The site on this HxlR family transcriptional regulator from Succinivibrio posed a problem of mixed chemistry. Its helices presented a largely polar surface, with basic side chains among serines, amides and a glutamate, while a nearby strand and loop offered isoleucines and prolines. A binder had to pair with the polar groups well enough to repay the loss of their water, and cover the nonpolar ones at the same time.

Target sequence: MTTEGKCCKEFLYKGKKYLCSLELAMDVIGGKWKSLLIFHLRNGAMRSSALQHSLTGISNKMFTQSIRELEADGIVKREIFPVIPPKVEYSLTEKGKTLVPIMENLAKWGTSICDNKTKKKDICDSENT

Starting minibinder, 63 residues: SRPREAVYAAFSGSMPELVEDAEKIIDEAKSLEDFRKRLEAFVIDNYLNEAYFNAIYEAYKNQ

Folding the sequences together gives this model.
């Protein structure tokens, strides 16, 4: 083994180096709210207000910060309609859609560690809370 | 004023940095249509949902 000859695979993203691609992934989609936003968009476009309300307990600041960051990373796209009041919809990009199976597996794993024995939904329902 | 109250209700708790910008729109708007255009841009530029537009616009319109 060599310490100076660390010809390790490195992953570059937006001017940052990662020695672990999982670290890169977590920087982009990590945290409770980003993952839930992606998951709730799995069935198609949602109005901004409906998307926010589907995430029980999210603050206004956390919603705007999380969705802005997901758009900046090319995961979510925003469509603005020229109506009054302004209508904004969010949807997954093609890049964002590749995350849906990953989020579904996370939800299944979450179900598998559930403390209660009663049968529950295996995937979070995108309907209202 | 009622529009200022709406701005404080909307932002003072979670996004206080937006209060000054929103107050500036109230102070600088020259007509209801000018206010609507400025508020629309503000809501869109800050990734806010349409409930913010409705609350502040109605307060301004009804003053």
């Amino acid at each position: 083994m060599t310490t100076e000859g660390k010809c390790c695979k490195e992953f570059l993203y937006k001017g940052k180096k990662y020695l672990c691609s999982l670290e890169l992934a977590m920087d982009v989609i990590g945290g409770k709210w980003k993952s839930l936003l992606i998951f709730h968009l799995r069935n198609g476009a949602m109005r901004s207000s409906a998307l926010q309300h589907s995430l029980t307990g999210i603050s206004n600041k956390m919603f705007t910060q999380s969705i802005r960051e997901l758009e900046a990373d090319g995961i979510v796209k925003r469509e603005i309609f020229p109506v009054i009041p302004p209508k904004v919809e969010y949807s997954l990009t093609e890049k964002g859609k590749t995350l849906v199976p990953i989020m579904e597996n996370l939800a299944k794993w979450g179900t598998s560690i559930c403390d209660n024995k009663t049968k529950k939904k295996d995937i979070c329902d995108s309907e209202n809370t | 004023s009622r529009p200022r109250e709406a701005v404080y209700a909307a932002f003072s708790g979670s996004m206080p940095e937006l209060v000054e910008d929103a107050e500036k729109i109230i102070d600088e708007a020259k007509s209801l249509e000018d206010f609507r255009k400025r508020l629309e841009a503000f809501v869109i530029d800050n990734y806010l949902n349409e409930a913010y537009f409705n609350a502040i616009y109605e307060a301004y319109k009804n003053q």

All structures and binding effects described here were predicted by computation, and none was measured. Each design was made from the best one so far, called the reference, and compared with it. The starting minibinder was the first reference.

## Design 1: N49D

N49D was predicted to diminish binding. In the reference, binder N49 sat in the loop between helices 3 and 4, lying against target S48 and S49 and hydrogen bonding to target Q52. The variant could not be placed reliably on the target. Aspartate keeps the shape of asparagine but adds a charge and removes the amide's hydrogen bond donor, so the site may have preferred a neutral group.

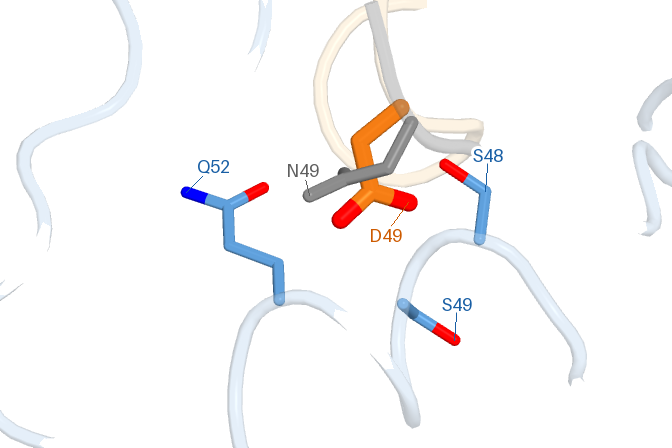
N49D, with the old side chain in gray, the new one in orange and target S48, S49 and Q52 in blue. Each close-up shows one of several predicted models, with close polar atoms joined by dashes; the discussion ignores those that don't recur across predictions.

## Design 2: Y47L

Y47L was computed to be unfavorable. Binder Y47, in the same loop, rested against target T64, I67, R68, E71 and R78 and made a hydrogen bond to E71. No trustworthy pose emerged with leucine. Being shorter and lacking both ring and hydroxyl, it probably could neither cover the same surface nor satisfy the target glutamate.

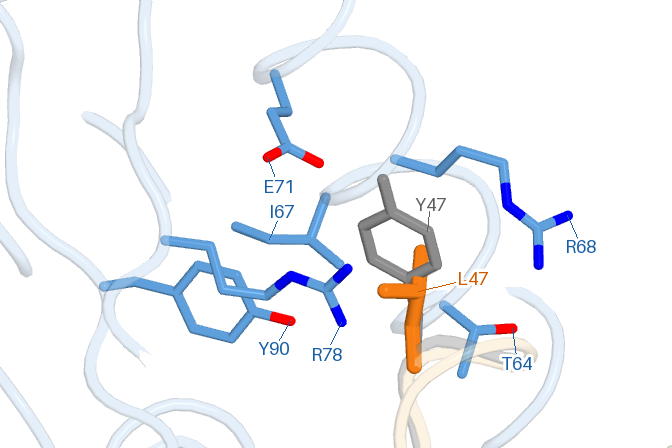
Y47L laid onto the reference pose, among target T64, I67, R68, E71, R78 and Y90.

## Design 3: D45S

D45S was predicted to be tolerated, ranking about level with the reference, and was not carried forward. Binder D45, on helix 3, only grazed target R68, and serine did the same. The opposite charges of aspartate and arginine apparently contributed little across such a marginal contact.

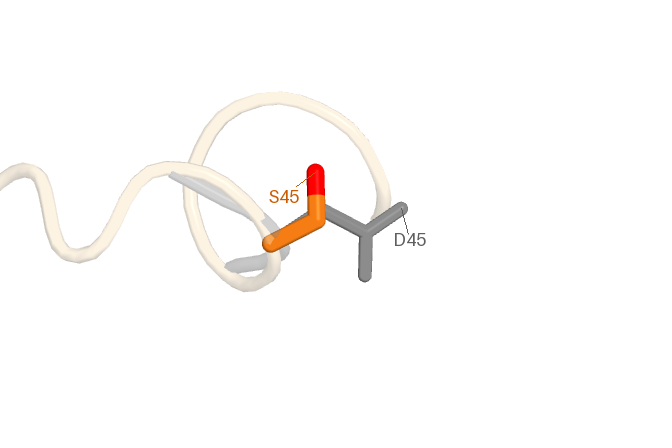
D45S on the binder, with no target residue near enough to be drawn.

## Design 4: I44E+E50D

The pair I44E+E50D was inferior by the score. Binder I44, on helix 3, had packed against target I80 and made a backbone hydrogen bond to target R78. Binder E50, on helix 4, had formed a salt bridge with target R47 and a hydrogen bond with target S49. The new complex was too uncertain to interpret. A charge beside a nonpolar target residue and an acid shortened by one methylene were both plausible costs, but their effects could not be separated.

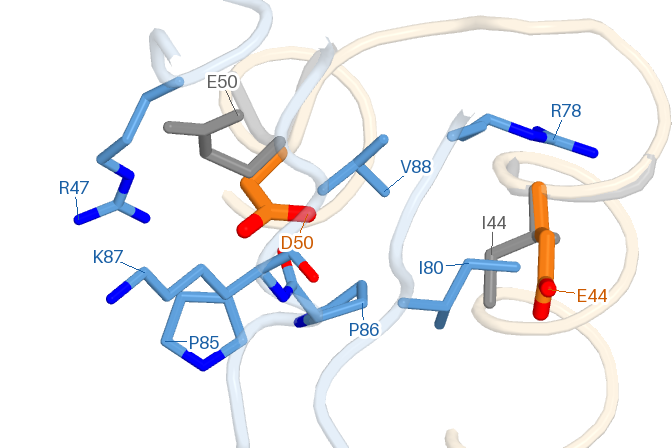
I44E+E50D superimposed on the reference pose, with target residues including R47, R78, I80 and P86.

## Design 5: E50Q

E50Q was predicted to be damaging. Glutamine preserved the length of binder E50 and its capacity for hydrogen bonds, but lacked the charge needed for a salt bridge with target R47. Although the variant gave no dependable pose, a loss from so conservative a substitution suggested that the negative charge mattered.

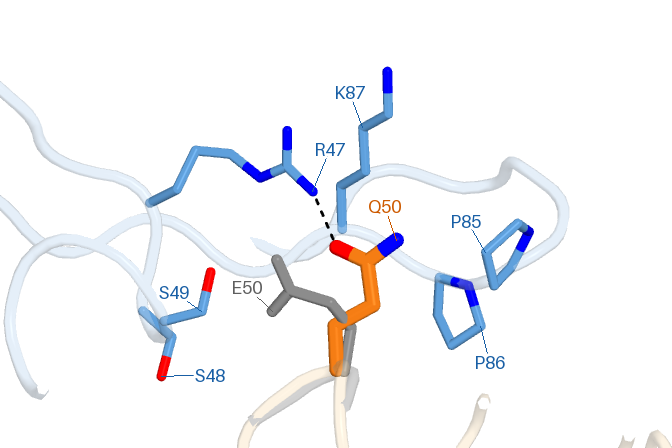
E50Q near target R47, S48, S49, P85, P86 and K87.

## Design 6: N46V

By the score, N46V was inferior to the reference. Binder N46, at the end of helix 3, made only glancing contact with target T64 and R68, and the valine design had no well-defined placement. The contacts did not explain the loss. One possibility was that a β-branched residue disturbed the turn from the helix into the following loop.

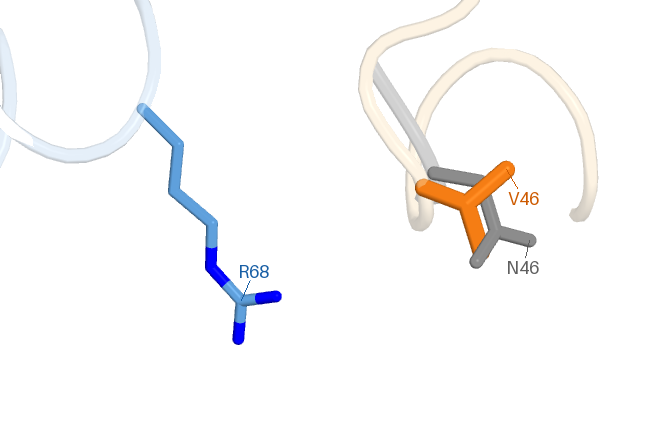
N46V beside target R68.

## Design 7: E50W

The substitution E50W was computed to be unfavorable. It replaced the binder carboxylate that had paired with target R47 and S49 with a bulky, neutral indole, and the binding mode became uncertain. Tryptophan can stack against arginine, but nothing here indicated that such stacking could stand in for the salt bridge.

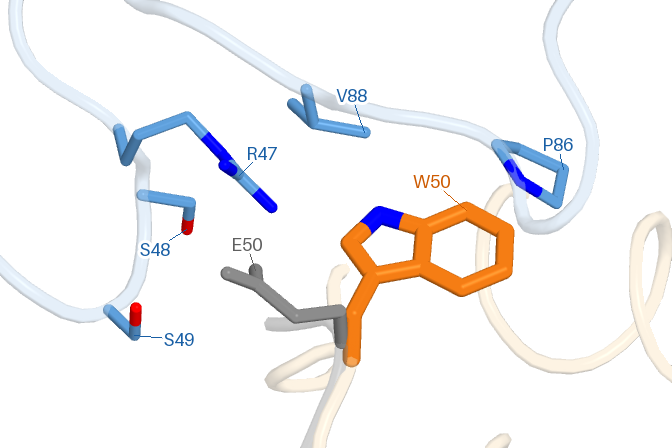
E50W with target R47, S48, S49, P86 and V88.

## Design 8: E50R

Reversing the charge with E50R was predicted to diminish binding. The binder now carried an arginine where its glutamate had met target R47. Lost attraction, perhaps with added repulsion, was a reasonable explanation, though the model was not secure enough to show either.

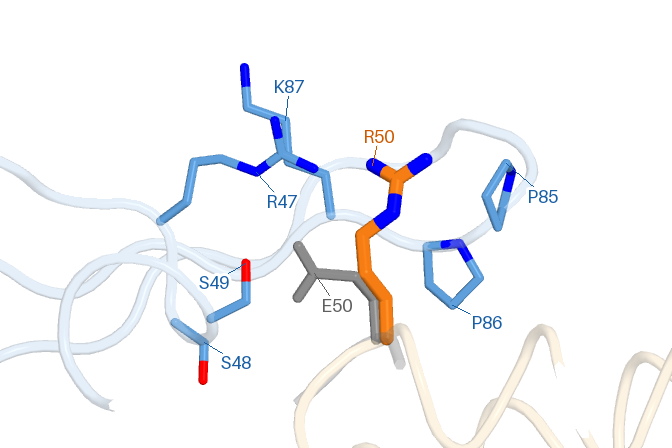
E50R in the vicinity of target R47, S48, S49, P85, P86 and K87.

## Design 9: S14D

S14D was predicted to boost binding, and this design became the reference. Binder S14, in a loop ahead of helix 2, had only brushed target N60 and K61. Aspartate hydrogen bonded to the backbone of both and packed against K61. A carboxylate is a good acceptor for backbone NH groups, so the gain probably came from turning a loose approach into a defined polar contact, perhaps helped by the lysine's positive charge.

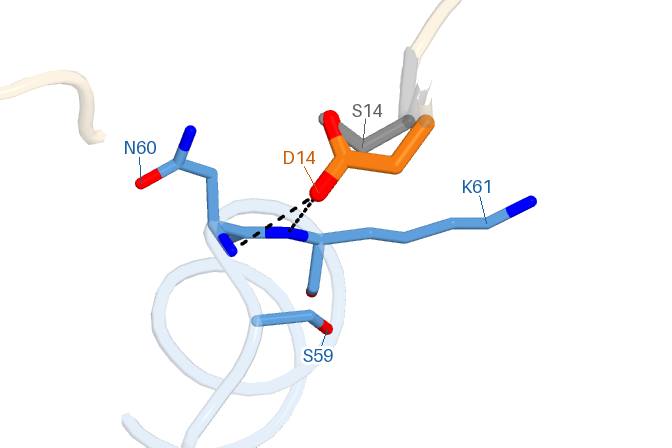
S14D next to target S59, N60 and K61.

## Design 10: E50W

E50W, now made on the reference carrying S14D, was predicted to be damaging. In this reference, binder E50 formed its salt bridge with target R47 and lay against target P85. Tryptophan again left the complex without a reliable arrangement. The added hydrogen bonds from binder D14 evidently did not make the glutamate dispensable.

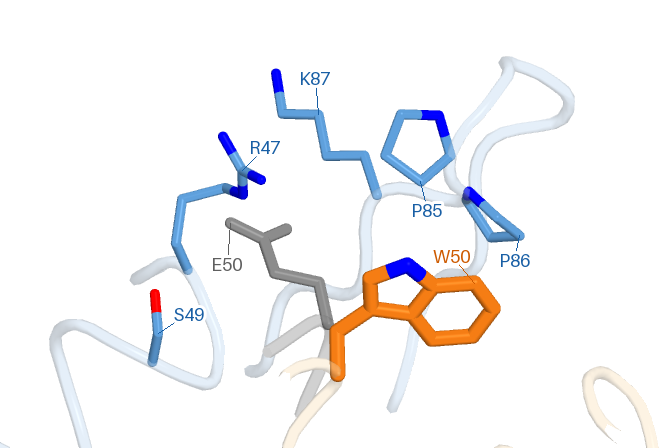
E50W alongside target R47, S49, P85, P86 and K87.

## Design 11: M15V+E50V

M15V+E50V was computed to be unfavorable. Binder M15, the loop neighbor of D14, had packed against target N60 and K61, while binder E50 engaged target R47 and P85. No convincing pose was obtained for the variant. Valine offers less reach than methionine and none of the charge of glutamate, so either substitution could have contributed, and the effect of M15V alone remained unknown.

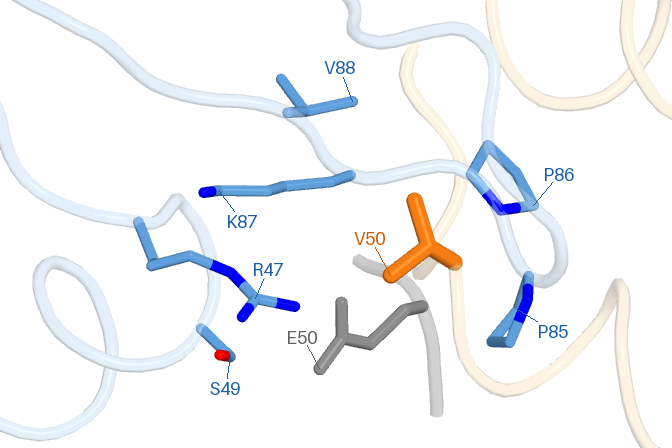
The E50V substitution of this pair, with target R47, S49, P85, P86, K87 and V88.

## Design 12: Y47S

Y47S was far inferior by the score. Serine retained a hydroxyl but removed the binder ring that had spread across target T64, I67, R68, E71 and R78. Its own contacts could not be assigned with confidence. A hydroxyl so close to the backbone was unlikely to reach target E71, so the packing and the hydrogen bond were probably lost together.

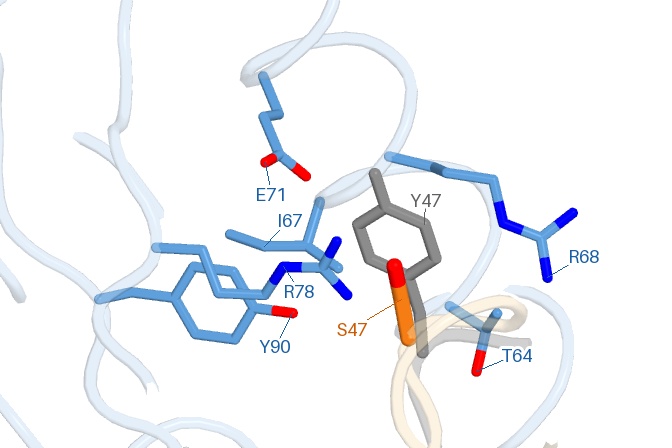
Y47S among target T64, I67, R68, E71, R78 and Y90.

## Design 13: E40A+F53Y

E40A+F53Y was computed to be strongly favorable, and both substitutions joined S14D in the new reference. On helix 3, binder E40 had touched target P86, whereas A40 packed against both I84 and P86. On helix 4, binder Y53 kept the contacts of phenylalanine with target I84, P85 and P86. Elsewhere, binder V43 gained contact with target P86, and binder N54 lost contact with target P85.

Replacing a charged side chain with a small, helix-favoring one may have let this nonpolar target loop settle closer. The tyrosine hydroxyl showed no new hydrogen bond to the target, but neither substitution was tried alone, so the gain belonged to the pair.

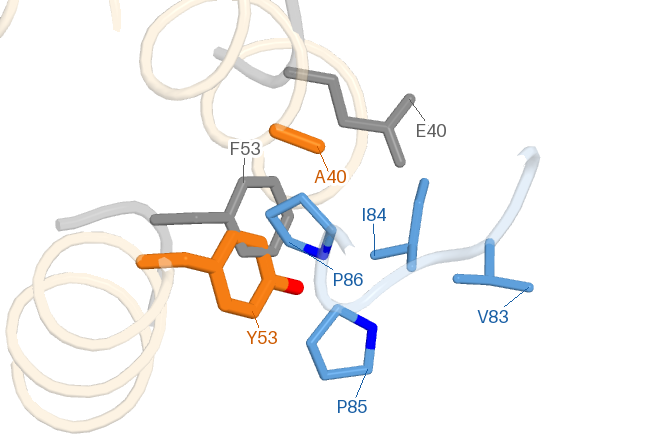
E40A+F53Y beside target V83, I84, P85 and P86.

## Design 14: L48Y

L48Y was predicted to diminish binding sharply. Binder L48, in the loop between helices 3 and 4, had scarcely met target S48 and T64. Tyrosine reached target N60, and binder Y47 gained a backbone hydrogen bond to target T64. However, binder A40 and Y53 both lost contact with target I84, and binder V43 came away from target P86. The larger side chain may have shifted the binder, gaining local contacts at the expense of nonpolar packing farther off.

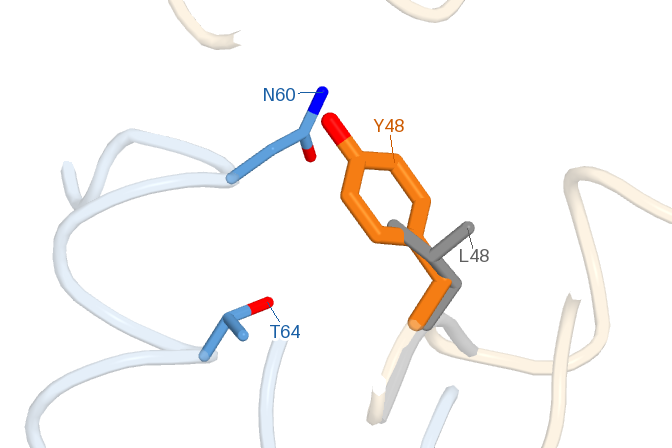
L48Y with target N60 and T64.

## Design 15: Y47P

Y47P was predicted to be severely damaging. Proline had neither the aromatic surface that binder Y47 laid against the target helix and R78 nor a hydroxyl for target E71. It also restricts the backbone and might have distorted the binder loop, although the predicted complex was too doubtful to establish that.

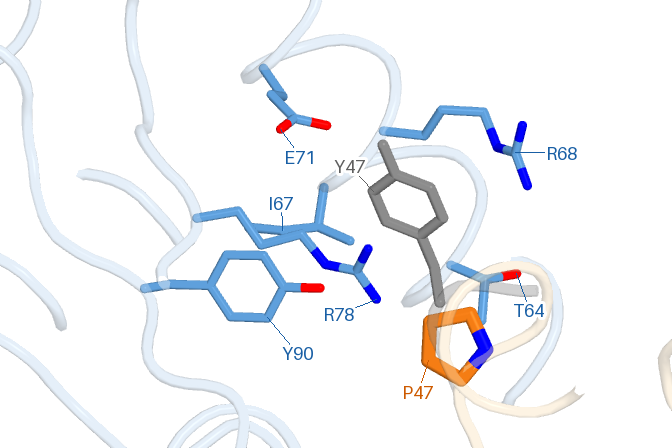
Y47P overlaid on the reference pose, with target T64, I67, R68, E71, R78 and Y90.

## Design 16: A51D

A51D was predicted to be advantageous and was carried into the reference. Binder A51, on helix 4, had made no consistent contact with the target, whereas aspartate formed a hydrogen bond with target H53. The likely benefit was an additional polar partner at a position with no interaction to give up. Aspartate also tends to suit the first turn of a helix, which may have helped.

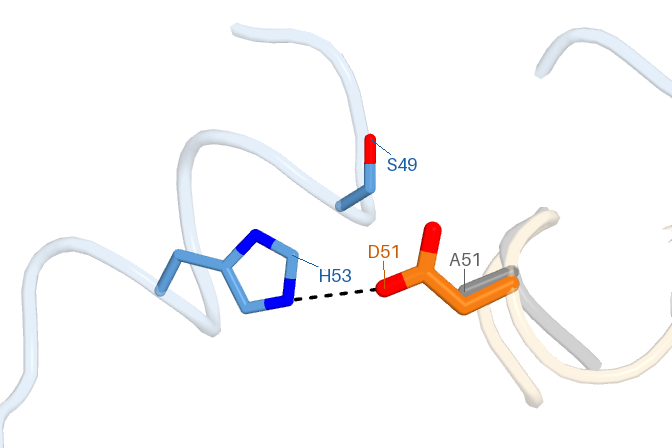
A51D near target S49 and H53.

## Design 17: D45E+Y47E

The combination D45E+Y47E was computed to be highly unfavorable. Binder position 45 stayed at the fringe of target R68. In the current reference, binder Y47 packed against target T64, R68, E71 and R78 and hydrogen bonded to E71. Its replacement, E47, packed against target R68 and R78, formed salt bridges with both and made a backbone hydrogen bond to target T64, but it also lay close to the negative charge of target E71.

The new salt bridges were therefore not enough. Repulsion and the missing ring plausibly outweighed them, though a contribution from D45E could not be excluded.

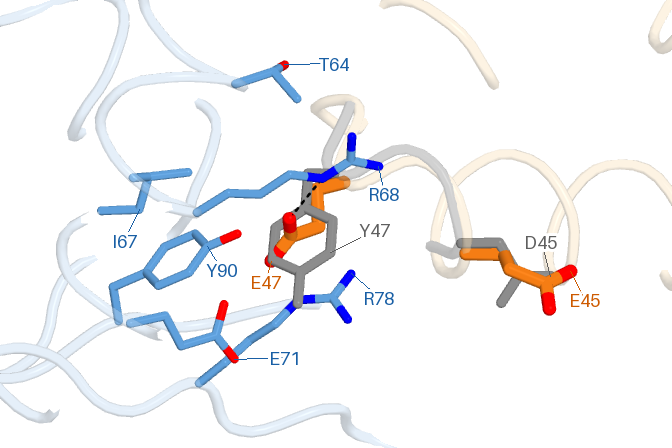
D45E+Y47E with target T64, I67, R68, E71, R78 and Y90.

## Design 18: Y47N

With Y47N, the design was greatly inferior by the score. Binder N47 touched target T64 and hydrogen bonded to target R68 and Y90. It gave up the tyrosine's packing against target R68, E71 and R78, along with the hydrogen bond to E71. A small polar residue could thus find partners here, but they apparently did not replace what the ring and its hydroxyl had supplied.

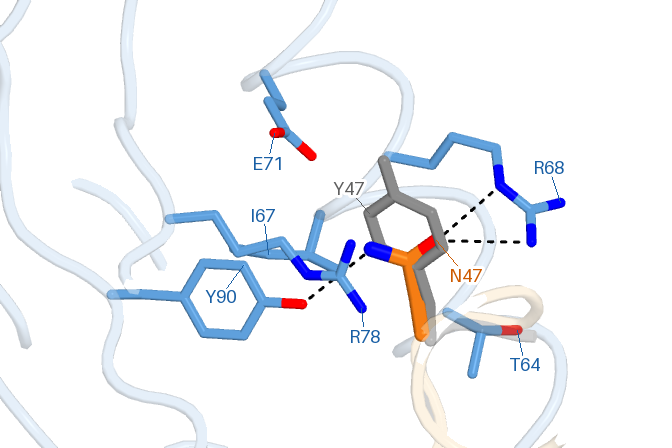
Y47N surrounded by target T64, I67, R68, E71, R78 and Y90.

## Design 19: E50L

E50L was predicted to diminish binding by a wide margin. In the reference, binder E50 formed a salt bridge with target R47, packed against target S49 and hydrogen bonded to both the side chain and backbone of that serine. Leucine instead lay against target P86, while binder Y47 gained a backbone hydrogen bond to target T64. These contacts seemed a poor exchange for the polar network around the carboxylate.

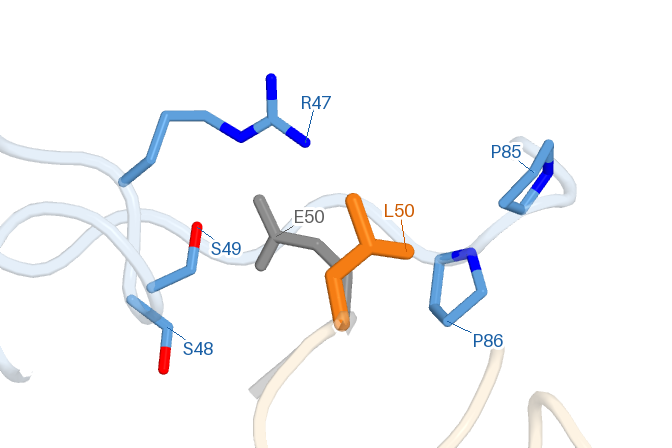
E50L beside target R47, S48, S49, P85 and P86.

## The highest-ranked design

Design 16, carrying S14D+E40A+A51D+F53Y, was the best of the series. It was far superior to the starting minibinder by the score, and its interface was predicted with confidence.

Final sequence: SRPREAVYAAFSGDMPELVEDAEKIIDEAKSLEDFRKRLAAFVIDNYLNEDYYNAIYEAYKNQ

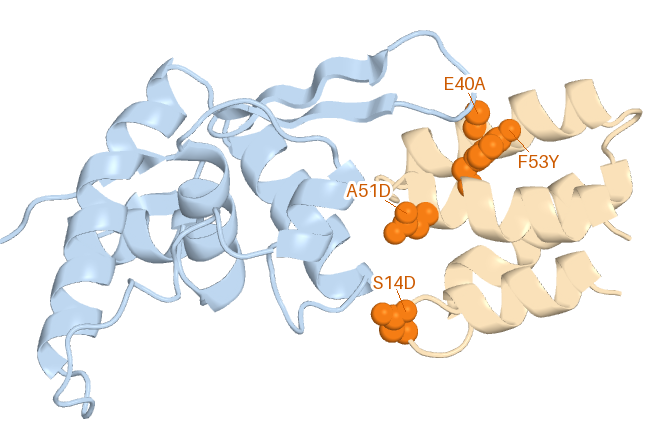
The whole final complex, with the target in pale blue, the binder in pale orange and the side chains of S14D+E40A+A51D+F53Y as orange spheres.

## What the target wanted from a binder

The predictions favored keeping binder Y47 and E50 as anchors. Y47 combined broad packing against target T64, R68 and R78 with a hydrogen bond to target E71. E50 supplied a carboxylate for target R47 and S49. Every design that replaced either residue ranked lower, although the shorter acid at position 50 was tried only alongside another substitution.

Against the target's I84–P85–P86 loop, the favored surface was largely nonpolar. A small A40 and an aromatic Y53, assessed together, lay there with binder V43 and I44, the latter also covering target I80. The polar parts of the site favored side chains with specific hydrogen bond partners: binder D14 for the backbone of target N60 and K61, binder D51 for target H53, and the neutral binder N49 for target Q52. Binder M15 and Y52 also met target N60, but their individual contributions were not established.

The predictions argued against neutral or positive residues at binder position 50, smaller nonaromatic residues at 47 and aspartate at 49. They also disfavored valine at 46 and tyrosine at 48, even though the original residues there hardly touched the target. Overall, they favored new contacts that left both anchors and the packing against the target's proline loop intact.